Mutational analysis of a nanobody against ribosomal protein uL6

A tryptophan on a β-strand is the most distinctive residue of the site studied here, on the bacterial large ribosomal subunit protein uL6. The binder is a nanobody (VHH). Every structure and outcome below is a computer prediction, not a measurement.

Target sequence: MSRIGKLPIKLPKDVAVKLKGSDVSIKGKKGELHYTINPGITVKQEEETLVVERSNDSREQKSLHGLTRALLQNMVTGVTEGYTKTLQVIGTGFTAETVGPWLRLNLGYAHDILMEVPEGLEVTATAVSRREQGRLGVQAVIKVTGIDKEDVGKFAAEIRRCRLPENYKGKGIRYEGEYVRIKPGKAGATA

Starting nanobody: QVQLQESGGGLVQAGGSLRLSCAASGQTFSIYVMGWFRQAPGKEREFVALIDIRKGTAYYADSVQGRFTISRDNAETTVYLQMNSLKPEDTAVYYCAAYVRIDPSGWLSPAYWGQGTQVTVSS

Predicted structure:
């Protein structure tokens, strides 16, 4: 019977880990991430692995144990492979473009929106040609890339929140592969 | 609560120059980016130039790179667009924009717009 928190984290050869007290530093070819371990949790490097241990079997310590293991694994993956979230901008006339350190969005409101791309993240916005828009009518694709999984996810969520998908025509910003239910536009119009 | 007033538009021969100005008033301390957009008849409004007000770093559309220069005054409430080597394709209404950071902890900044100034480049 395996305990996920006790499973060792495999360290690729190009990943360096430094452990100092409660501070963990993980460095790979894409960058370096830092984490401060919660009280009662211990992290040890054994050969080519990281092992996470908890001080007791309380519900809180079990939760922190599993969380810490998951976060450290995410850091190893982030500094080696990186993380990407892909968003689709849907709606006639909607646009997305990058301008220097900014993402500029025109989402059918009276004002357009400028979003500052956080340090450590890279954002690309690509207009989709009419031939490639598909049934959804994707106007633009936005990709958020970085080494910190949480940072990538948070910024992608803020972009999506600028105009959540609606259920009338499906206009808005959605994650790639996200299902959005569309209500019939005119009830009884089709036979 | 930001008001923008453009000036400096007009008629100019191809190859000529114009300098646009945009003065911001009202709650200008919250402006962090200003710049210029343009709209030709029958086309969508397009990005021309943006400047980070505090750092002074400027960014340009590919179509105007090397010909247009955006700058700001020392008070950081007025921006200028120096337009050199003008082409008939530059003919448009030029709009000043100011992006206001409403929430210092947020990433989102809505735009305020001026009324626009006409630039016409004849051949």
């Amino acid at each position: 019977m395996s305990r996920i928190g006790k499973l060792p984290i495999k360290l690729p050869k190009d990943v360096a880990v430094k452990l100092k007290g409660s501070d963990v530093s993980i460095k790979g070819k894409k960058g370096e991430l830092h984490y401060t371990i919660n009280p009662g949790i211990t992290v040890k490097q054994e050969e080519e692995t990281l092992v996470v241990e908890r001080s007791n079997d309380s519900r809180e310590q079990k939760s922190l144990h599993g969380l810490t293991r998951a976060l450290l694994q995410n850091m190893v993956t982030g500094v080696t492979e990186g993380y990407t979230k892909t968003l689709q901008v849907i709606g006639t006339g909607f646009t997305a473009e990058t301008v220097g350190p900014w993402l500029r969005l025109n989402l059918g409101y009276a004002h357009d929106i400028l979003m500052e791309v956080p340090e450590g993240l890279e954002v690309t916005a690509t207009a989709v040609s009419r031939r490639e828009q598909g049934r959804l009518g994707v106007q633009a694709v936005i990709k958020v890339t970085g080494i910190d999984k949480e940072d990538v996810g948070k910024f992608a969520a803020e972009i999506r929140r600028c105009r959540l998908p609606e259920n009338y025509k499906g206009k808005g910003i959605r994650y790639e592969g996200e299902y959005v239910r569309i209500k019939p536009g005119k009830a009884g119009a089709t036979a | 609560q930001v008001q923008l007033q453009e000036s400096g538009g007009g008629l100019v021969q191809a190859g000529g120059s114009l300098r646009l100005s945009c003065a911001a008033s009202g709650q200008t301390f919250s402006i962090y980016v200003m710049g210029w957009f343009r709209q030709a008849p029958g086309k969508e409004r397009e990005f021309v130039a943006l400047i980070d007000i505090r750092k002074g770093t400027a960014y340009y559309a590919d179509s105007v790179q090397g010909r247009f220069t955006i700058s700001r005054d020392n008070a950081e409430t007025t921006v200028y667009l120096q337009m050199n080597s003008l082409k008939p394709e530059d003919t448009a209404v030029y709009y000043c924009a100011a992006y206001v950071r409403i929430d210092p902890s947020g990433w989102l900044s809505p735009a305020y717009w001026g009324q626009g100034t006409q630039v016409t480049v004849s051949s």

Numbering is sequential along each chain and follows no antibody scheme. The tryptophan is the target's W102, which meets the binder's V33, L50, D52 and Y59, while the binder's CDR3 runs along target residues H111 to E116. All mutations are in the binder, and each variant is compared with its parent, the best design at that point.

1. L50I changes a CDR2 leucine that rests against the target's V99 and W102. Computed binding goes down, and the parent stays. Isoleucine reaches the same residues, but the binder's D52 loses touch with W102. Branching closer to the backbone may disturb the fit around the tryptophan ring.

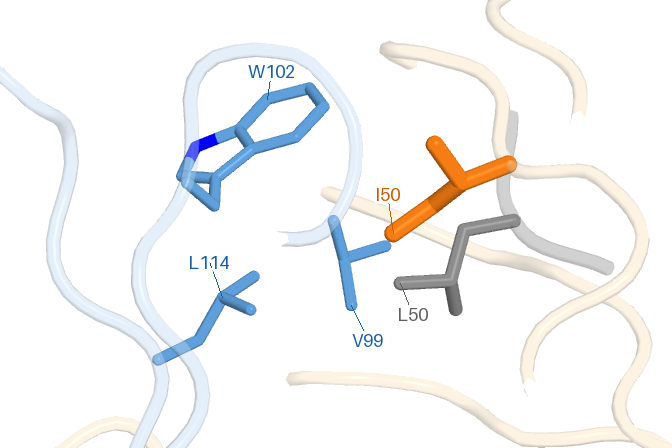
L50I near target V99, W102 and L114, with the old side chain gray, the new one orange and target residues blue. In every panel, a dashed line is a polar contact in that particular model; the text goes by what most predictions agree on, which may be fewer bonds.

2. A111L enlarges a CDR3 alanine whose backbone hydrogen-bonds to that of the target's D112. The variant ranks worse and is dropped. Leucine touches D112 without making that bond, the binder's Y99 loses its hold on D112, and the binder's R101 loses its salt bridge to target E116. The extra bulk probably pushes the backbones apart.

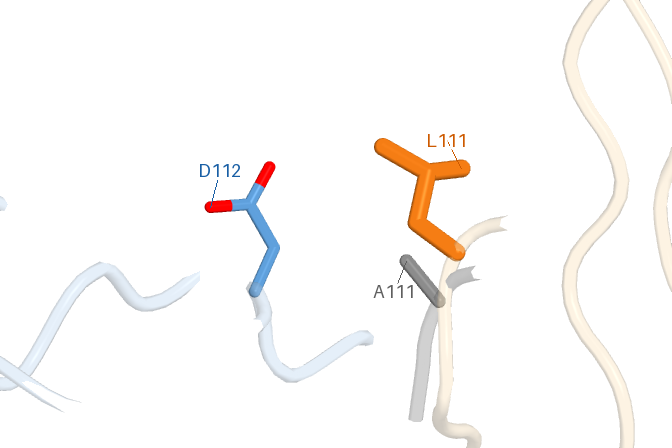
A111L beside target D112.

3. L50V and S109G together shorten the leucine on target V99 and W102 and remove the side chain of a CDR3 serine, whose backbone bonds to target L114. Predicted affinity is lower, so neither is kept. Valine retains the leucine's contacts, but glycine only grazes the target. The backbone bond to L114 passes to the binder's L108, and the R101 salt bridge disappears. This suggests a slipped loop, although the variant cannot apportion the loss between its mutations.

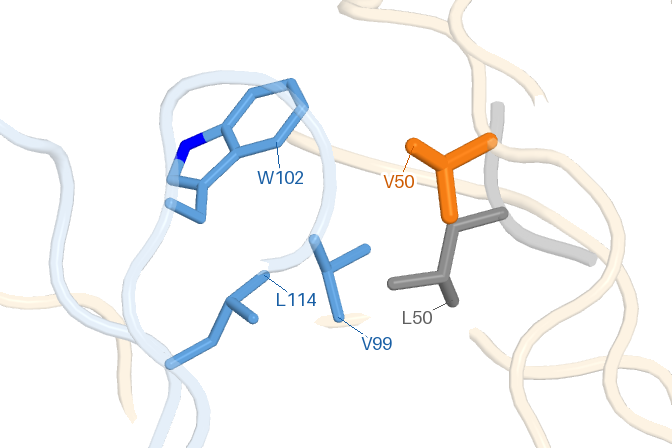
L50V with target V99, W102 and L114.

4. Y59P replaces a CDR2 tyrosine lying over the target's G100, P101 and W102. The mutation is predicted to be harmless, but brings no gain and is not retained. Proline meets V99, G100 and W102, while the binder's Y32 gains hydrogen bonds to target W102 and E116. Either the tyrosine ring contributes little or these new contacts compensate.

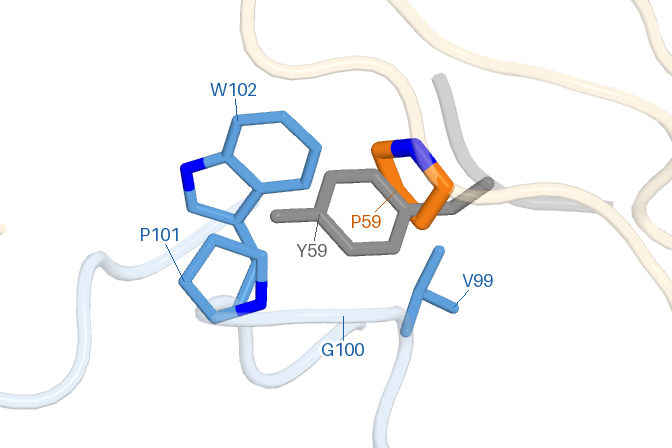
Y59P with target residues V99 to W102.

5. W107T removes a large CDR3 ring that contacts the target's P118, K154, F155 and E158. Computed binding hardly moves, and the parent is unchanged. Threonine gives up that packing, but hydrogen-bonds to E158 and pairs its backbone with target E116. Polar bonds seem able to stand in for the lost surface.

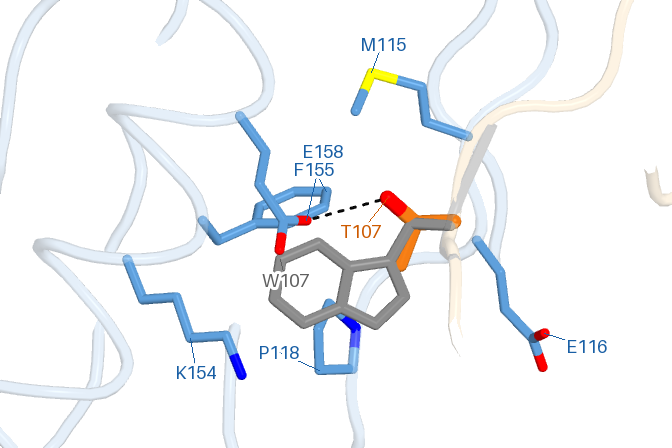
W107T near target E116, P118, K154, F155 and E158.

6. Y59H puts a smaller, polar ring in place of the tyrosine on target G100, P101 and W102. This variant ranks level with the parent and is set aside. Histidine preserves those contacts, and the binder's Y32 again bonds to W102 and E116. Taken with proline, this suggests a tolerant position.

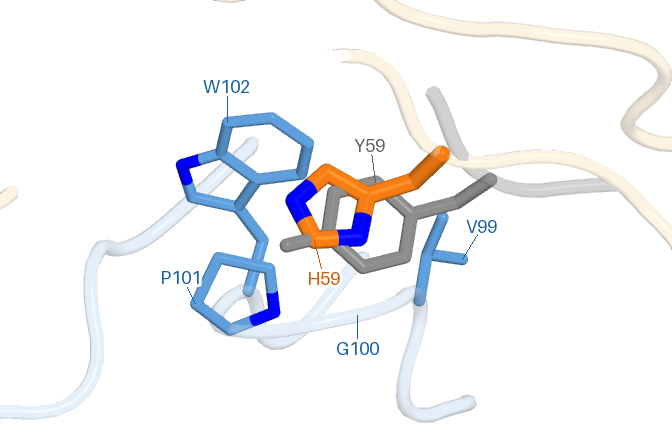
Y59H over target G100, P101 and W102.

7. Y32F removes the hydroxyl of a CDR1 tyrosine that only brushes target W102, L114 and E116, while D52I replaces a CDR2 aspartate that touches W102. The pair is predicted to be harmful and is discarded. Both new side chains lie against W102, so the contacts do not explain the loss, and neither mutation can be singled out. More hydrophobic groups around this ring are apparently no guarantee of improvement.

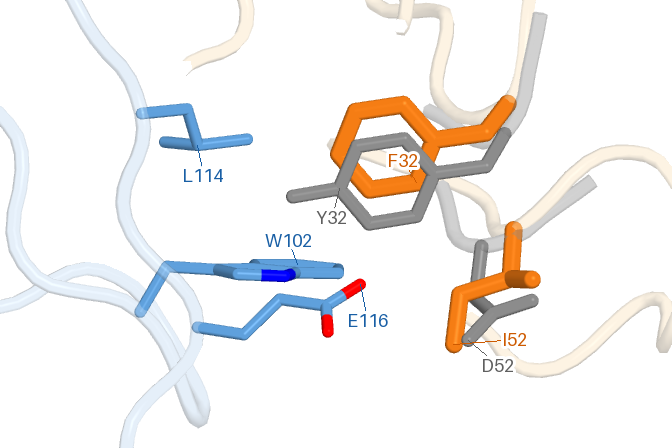
Y32F and D52I near target W102, L114 and E116.

8. S109G, now alone, strips the side chain from the serine that is backbone-bonded to target L114. It ranks below the parent and is not adopted. Glycine loses the bond and makes only faint contact with target D112 and L114, perhaps because a more flexible backbone holds the pairing less well. This mutation could therefore account for the loss in variant 3, leaving the effect of L50V unknown.

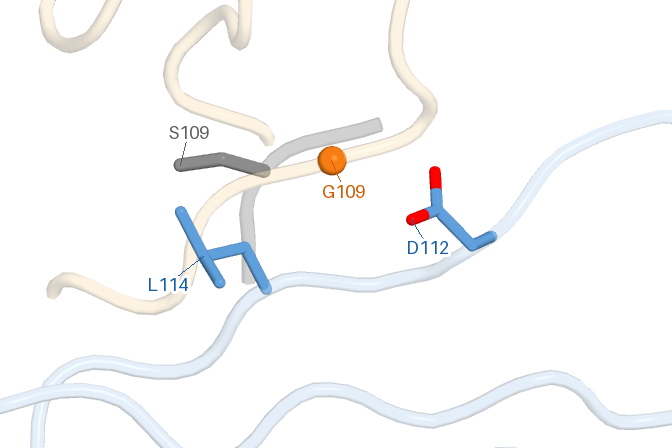
S109G beside target D112 and L114.

9. A111V places a branched side chain on the alanine whose backbone pairs with target D112. Predicted affinity is lower, and alanine remains. Valine leans on target H111 and D112 but lacks the backbone bond, and the binder's Y99 no longer packs against D112. As with leucine, crowding is the likely cause.

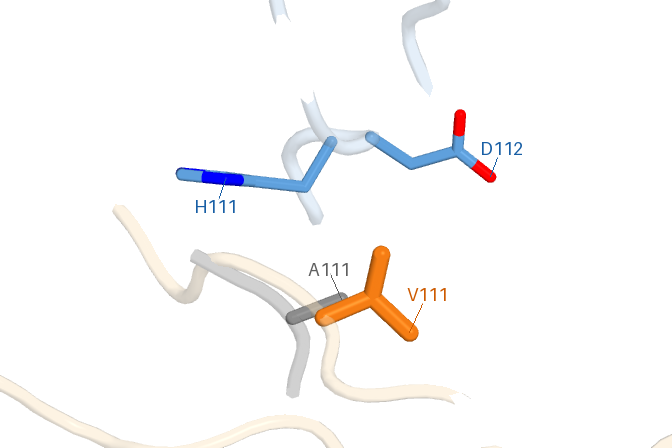
A111V next to target H111 and D112.

10. V33G deletes a CDR1 side chain that touches both W102 and L114 of the target. Computed binding goes down, so valine is retained. Glycine makes no lasting contact, and the binder's Y99 comes away from target D112. The valine probably fills a hydrophobic space and helps to position the tyrosine.

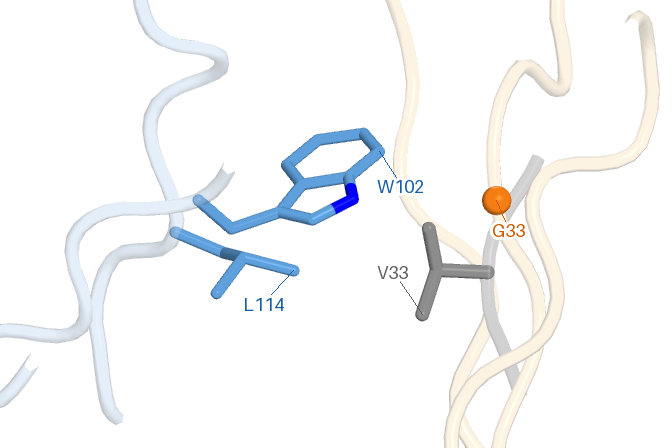
V33G with target W102 and L114.

11. Y99T shrinks the CDR3 tyrosine that hydrogen-bonds to target D112 and lies against D112 and L114. The variant ranks far worse and is rejected. No reliable bound arrangement emerges, so its contacts cannot be read. Threonine keeps a hydroxyl but presumably lacks the reach and broad face needed to serve both the aspartate and the leucine.

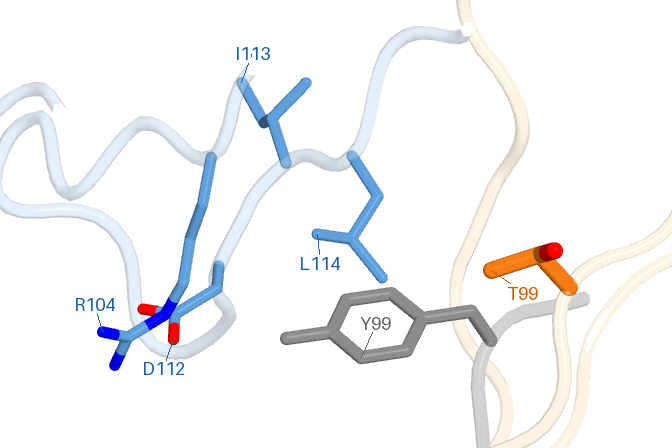
Y99T with target R104, D112, I113 and L114.

12. S109M lengthens the serine whose backbone bonds to target L114. Computed binding goes up, and this variant becomes the parent. Methionine keeps the bond and adds side-chain packing on L114, which the binder's L50 now also touches. A flexible, nonpolar chain plausibly covers the leucine without disturbing the backbone pairing that glycine loses.

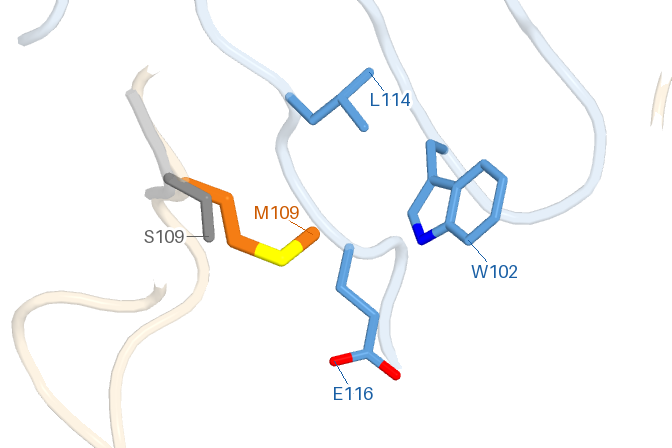
S109M with target W102, L114 and E116.

13. A111G removes the methyl group of the alanine paired with target D112. It is predicted to be helpful and is carried forward with S109M. The backbone bond survives, the binder's framework W113 gains a hydrogen bond to D112, and its W107 packs on target E116, although L50 leaves L114. Since leucine and valine both rank worse here, the smallest residue probably allows the closest approach.

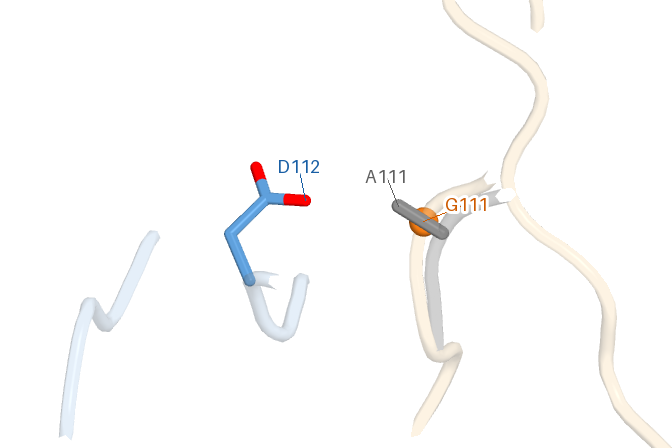
A111G beside target D112.

14. W107T is tested on the new parent, where the tryptophan has a backbone bond to target E116 and packs on E116, P118, F155 and E158. Predicted affinity is essentially unchanged, and the parent stands. Threonine keeps the backbone bond, touches E116 and F155 and hydrogen-bonds to E158, while the binder's L108 leaves target M115. The large ring again appears dispensable.

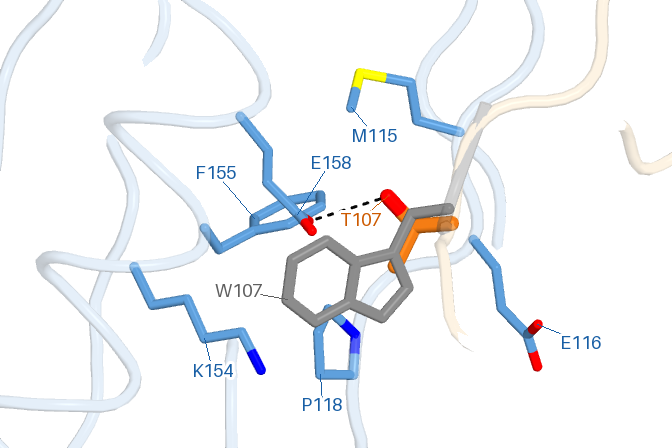
W107T in the new parent, near target E116, P118, F155 and E158.

15. R101N neutralizes the CDR3 arginine that forms a salt bridge with target E116. The variant ranks about the same and is not taken up. Asparagine has no stable target contact, and the binder's W107 and L108 lose some packing, but its R54 now pairs with E116. This substitute salt bridge may mask the loss of the original.

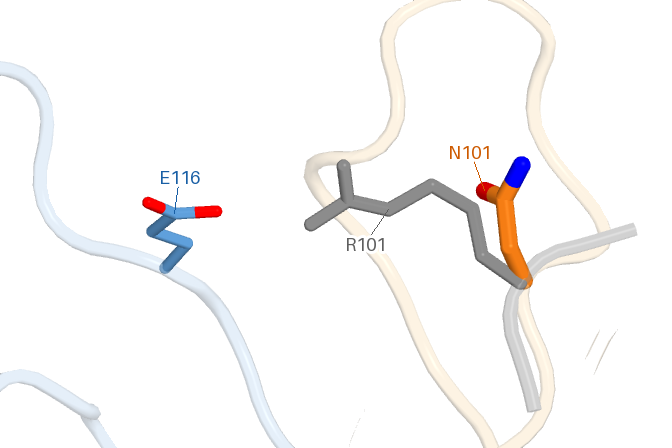
R101N near target E116.

16. W107T, at the tryptophan bonded to target E116 and lying on P118, F155 and E158, is combined with P110H, at a CDR3 proline resting on target H111. Predicted affinity is higher, and both mutations enter the parent. Threonine retains only the backbone bond, whereas histidine packs against H111 and hydrogen-bonds to it. The binder's Y99 gains a bond to target R104, and the R101 salt bridge is lost. Because W107T alone is neutral on the same parent, the gain seems to need P110H, though whether histidine suffices by itself is untested.

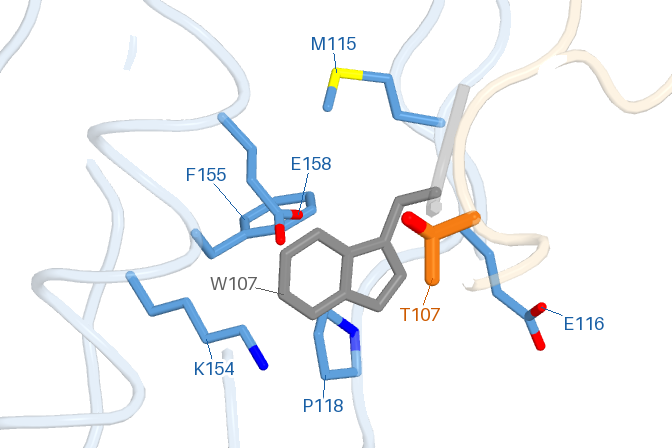
W107T, one mutation of the pair, near target E116, P118, F155 and E158.

17. L108T makes a polar residue of the CDR3 leucine that contacts target M115. Computed binding holds steady, and leucine stays. Threonine only skims target I113, L114, M115 and C162. The R101 salt bridge returns and the binder's T107 bonds to target E158, while Y99 loses its bond to target R104. These exchanges may roughly cancel.

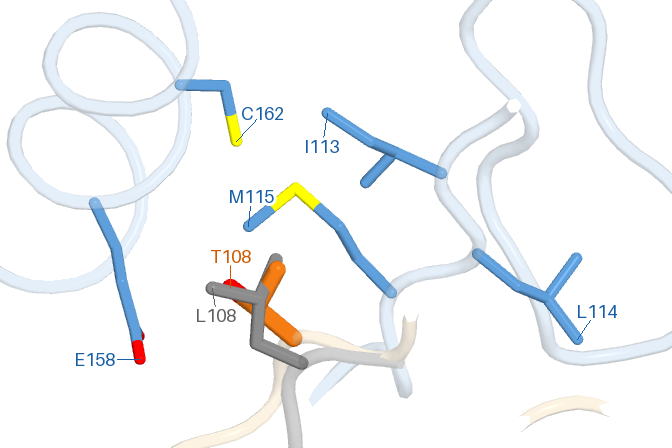
L108T with target I113, L114, M115 and C162.

18. V33W greatly enlarges the valine touching target W102 and L114. The mutation is predicted to be harmful and is left out. The new ring contacts only W102, and the binder's L50, D52 and Y99 lose contacts with target V99, W102 and R104, respectively. With glycine also ranking worse, the space seems suited to a side chain of modest size.

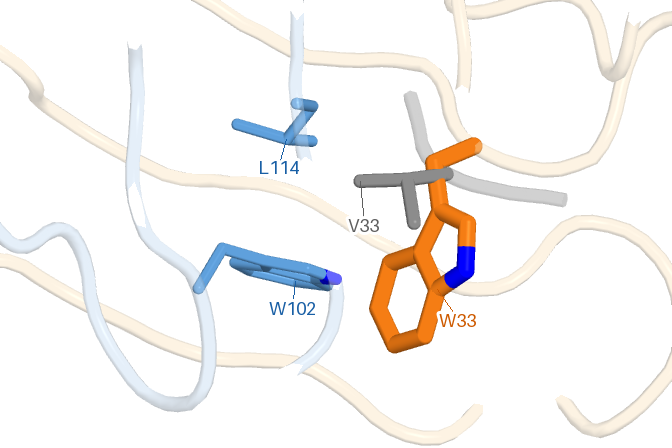
V33W against target W102 and L114.

The best design is variant 16, which carries W107T, S109M, P110H and A111G. It ranks far better than the starting nanobody, and its interface is predicted with confidence.

Final nanobody: QVQLQESGGGLVQAGGSLRLSCAASGQTFSIYVMGWFRQAPGKEREFVALIDIRKGTAYYADSVQGRFTISRDNAETTVYLQMNSLKPEDTAVYYCAAYVRIDPSGTLMHGYWGQGTQVTVSS

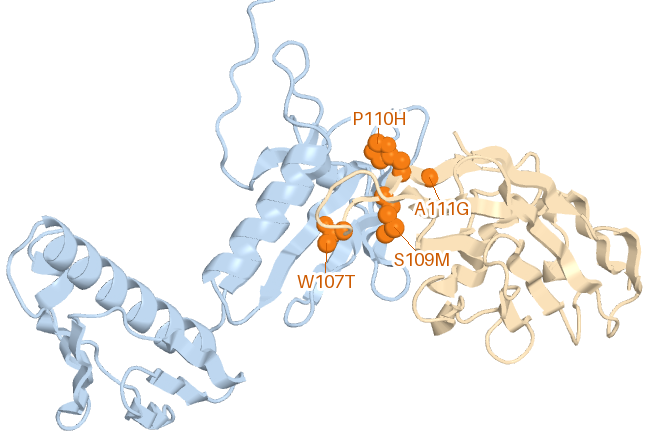
The final complex, with the target pale blue, the binder pale orange and the side chains that differ from the start as orange spheres.

The predictions favor a CDR3 that lies along the target like an added strand, with binder positions 107, 109 and 111 making backbone bonds to target E116, L114 and D112. They prefer glycine at 111 and a long nonpolar side chain, methionine, at 109. Histidine at 110, tested only with T107, offers a polar partner for target H111. The binder's Y99 appears central, covering target L114 while bonding to D112 and R104. Around target V99 and W102, a compact valine at binder position 33 and leucine at 50 are preferred, while positions 59, 101, 107 and 108 tolerate the substitutions tried. The changes to avoid, on this computed evidence, are bulk at 111, glycine at 109, either extreme of size at 33, isoleucine at 50, Y32F combined with D52I and, above all, shrinking Y99 to threonine.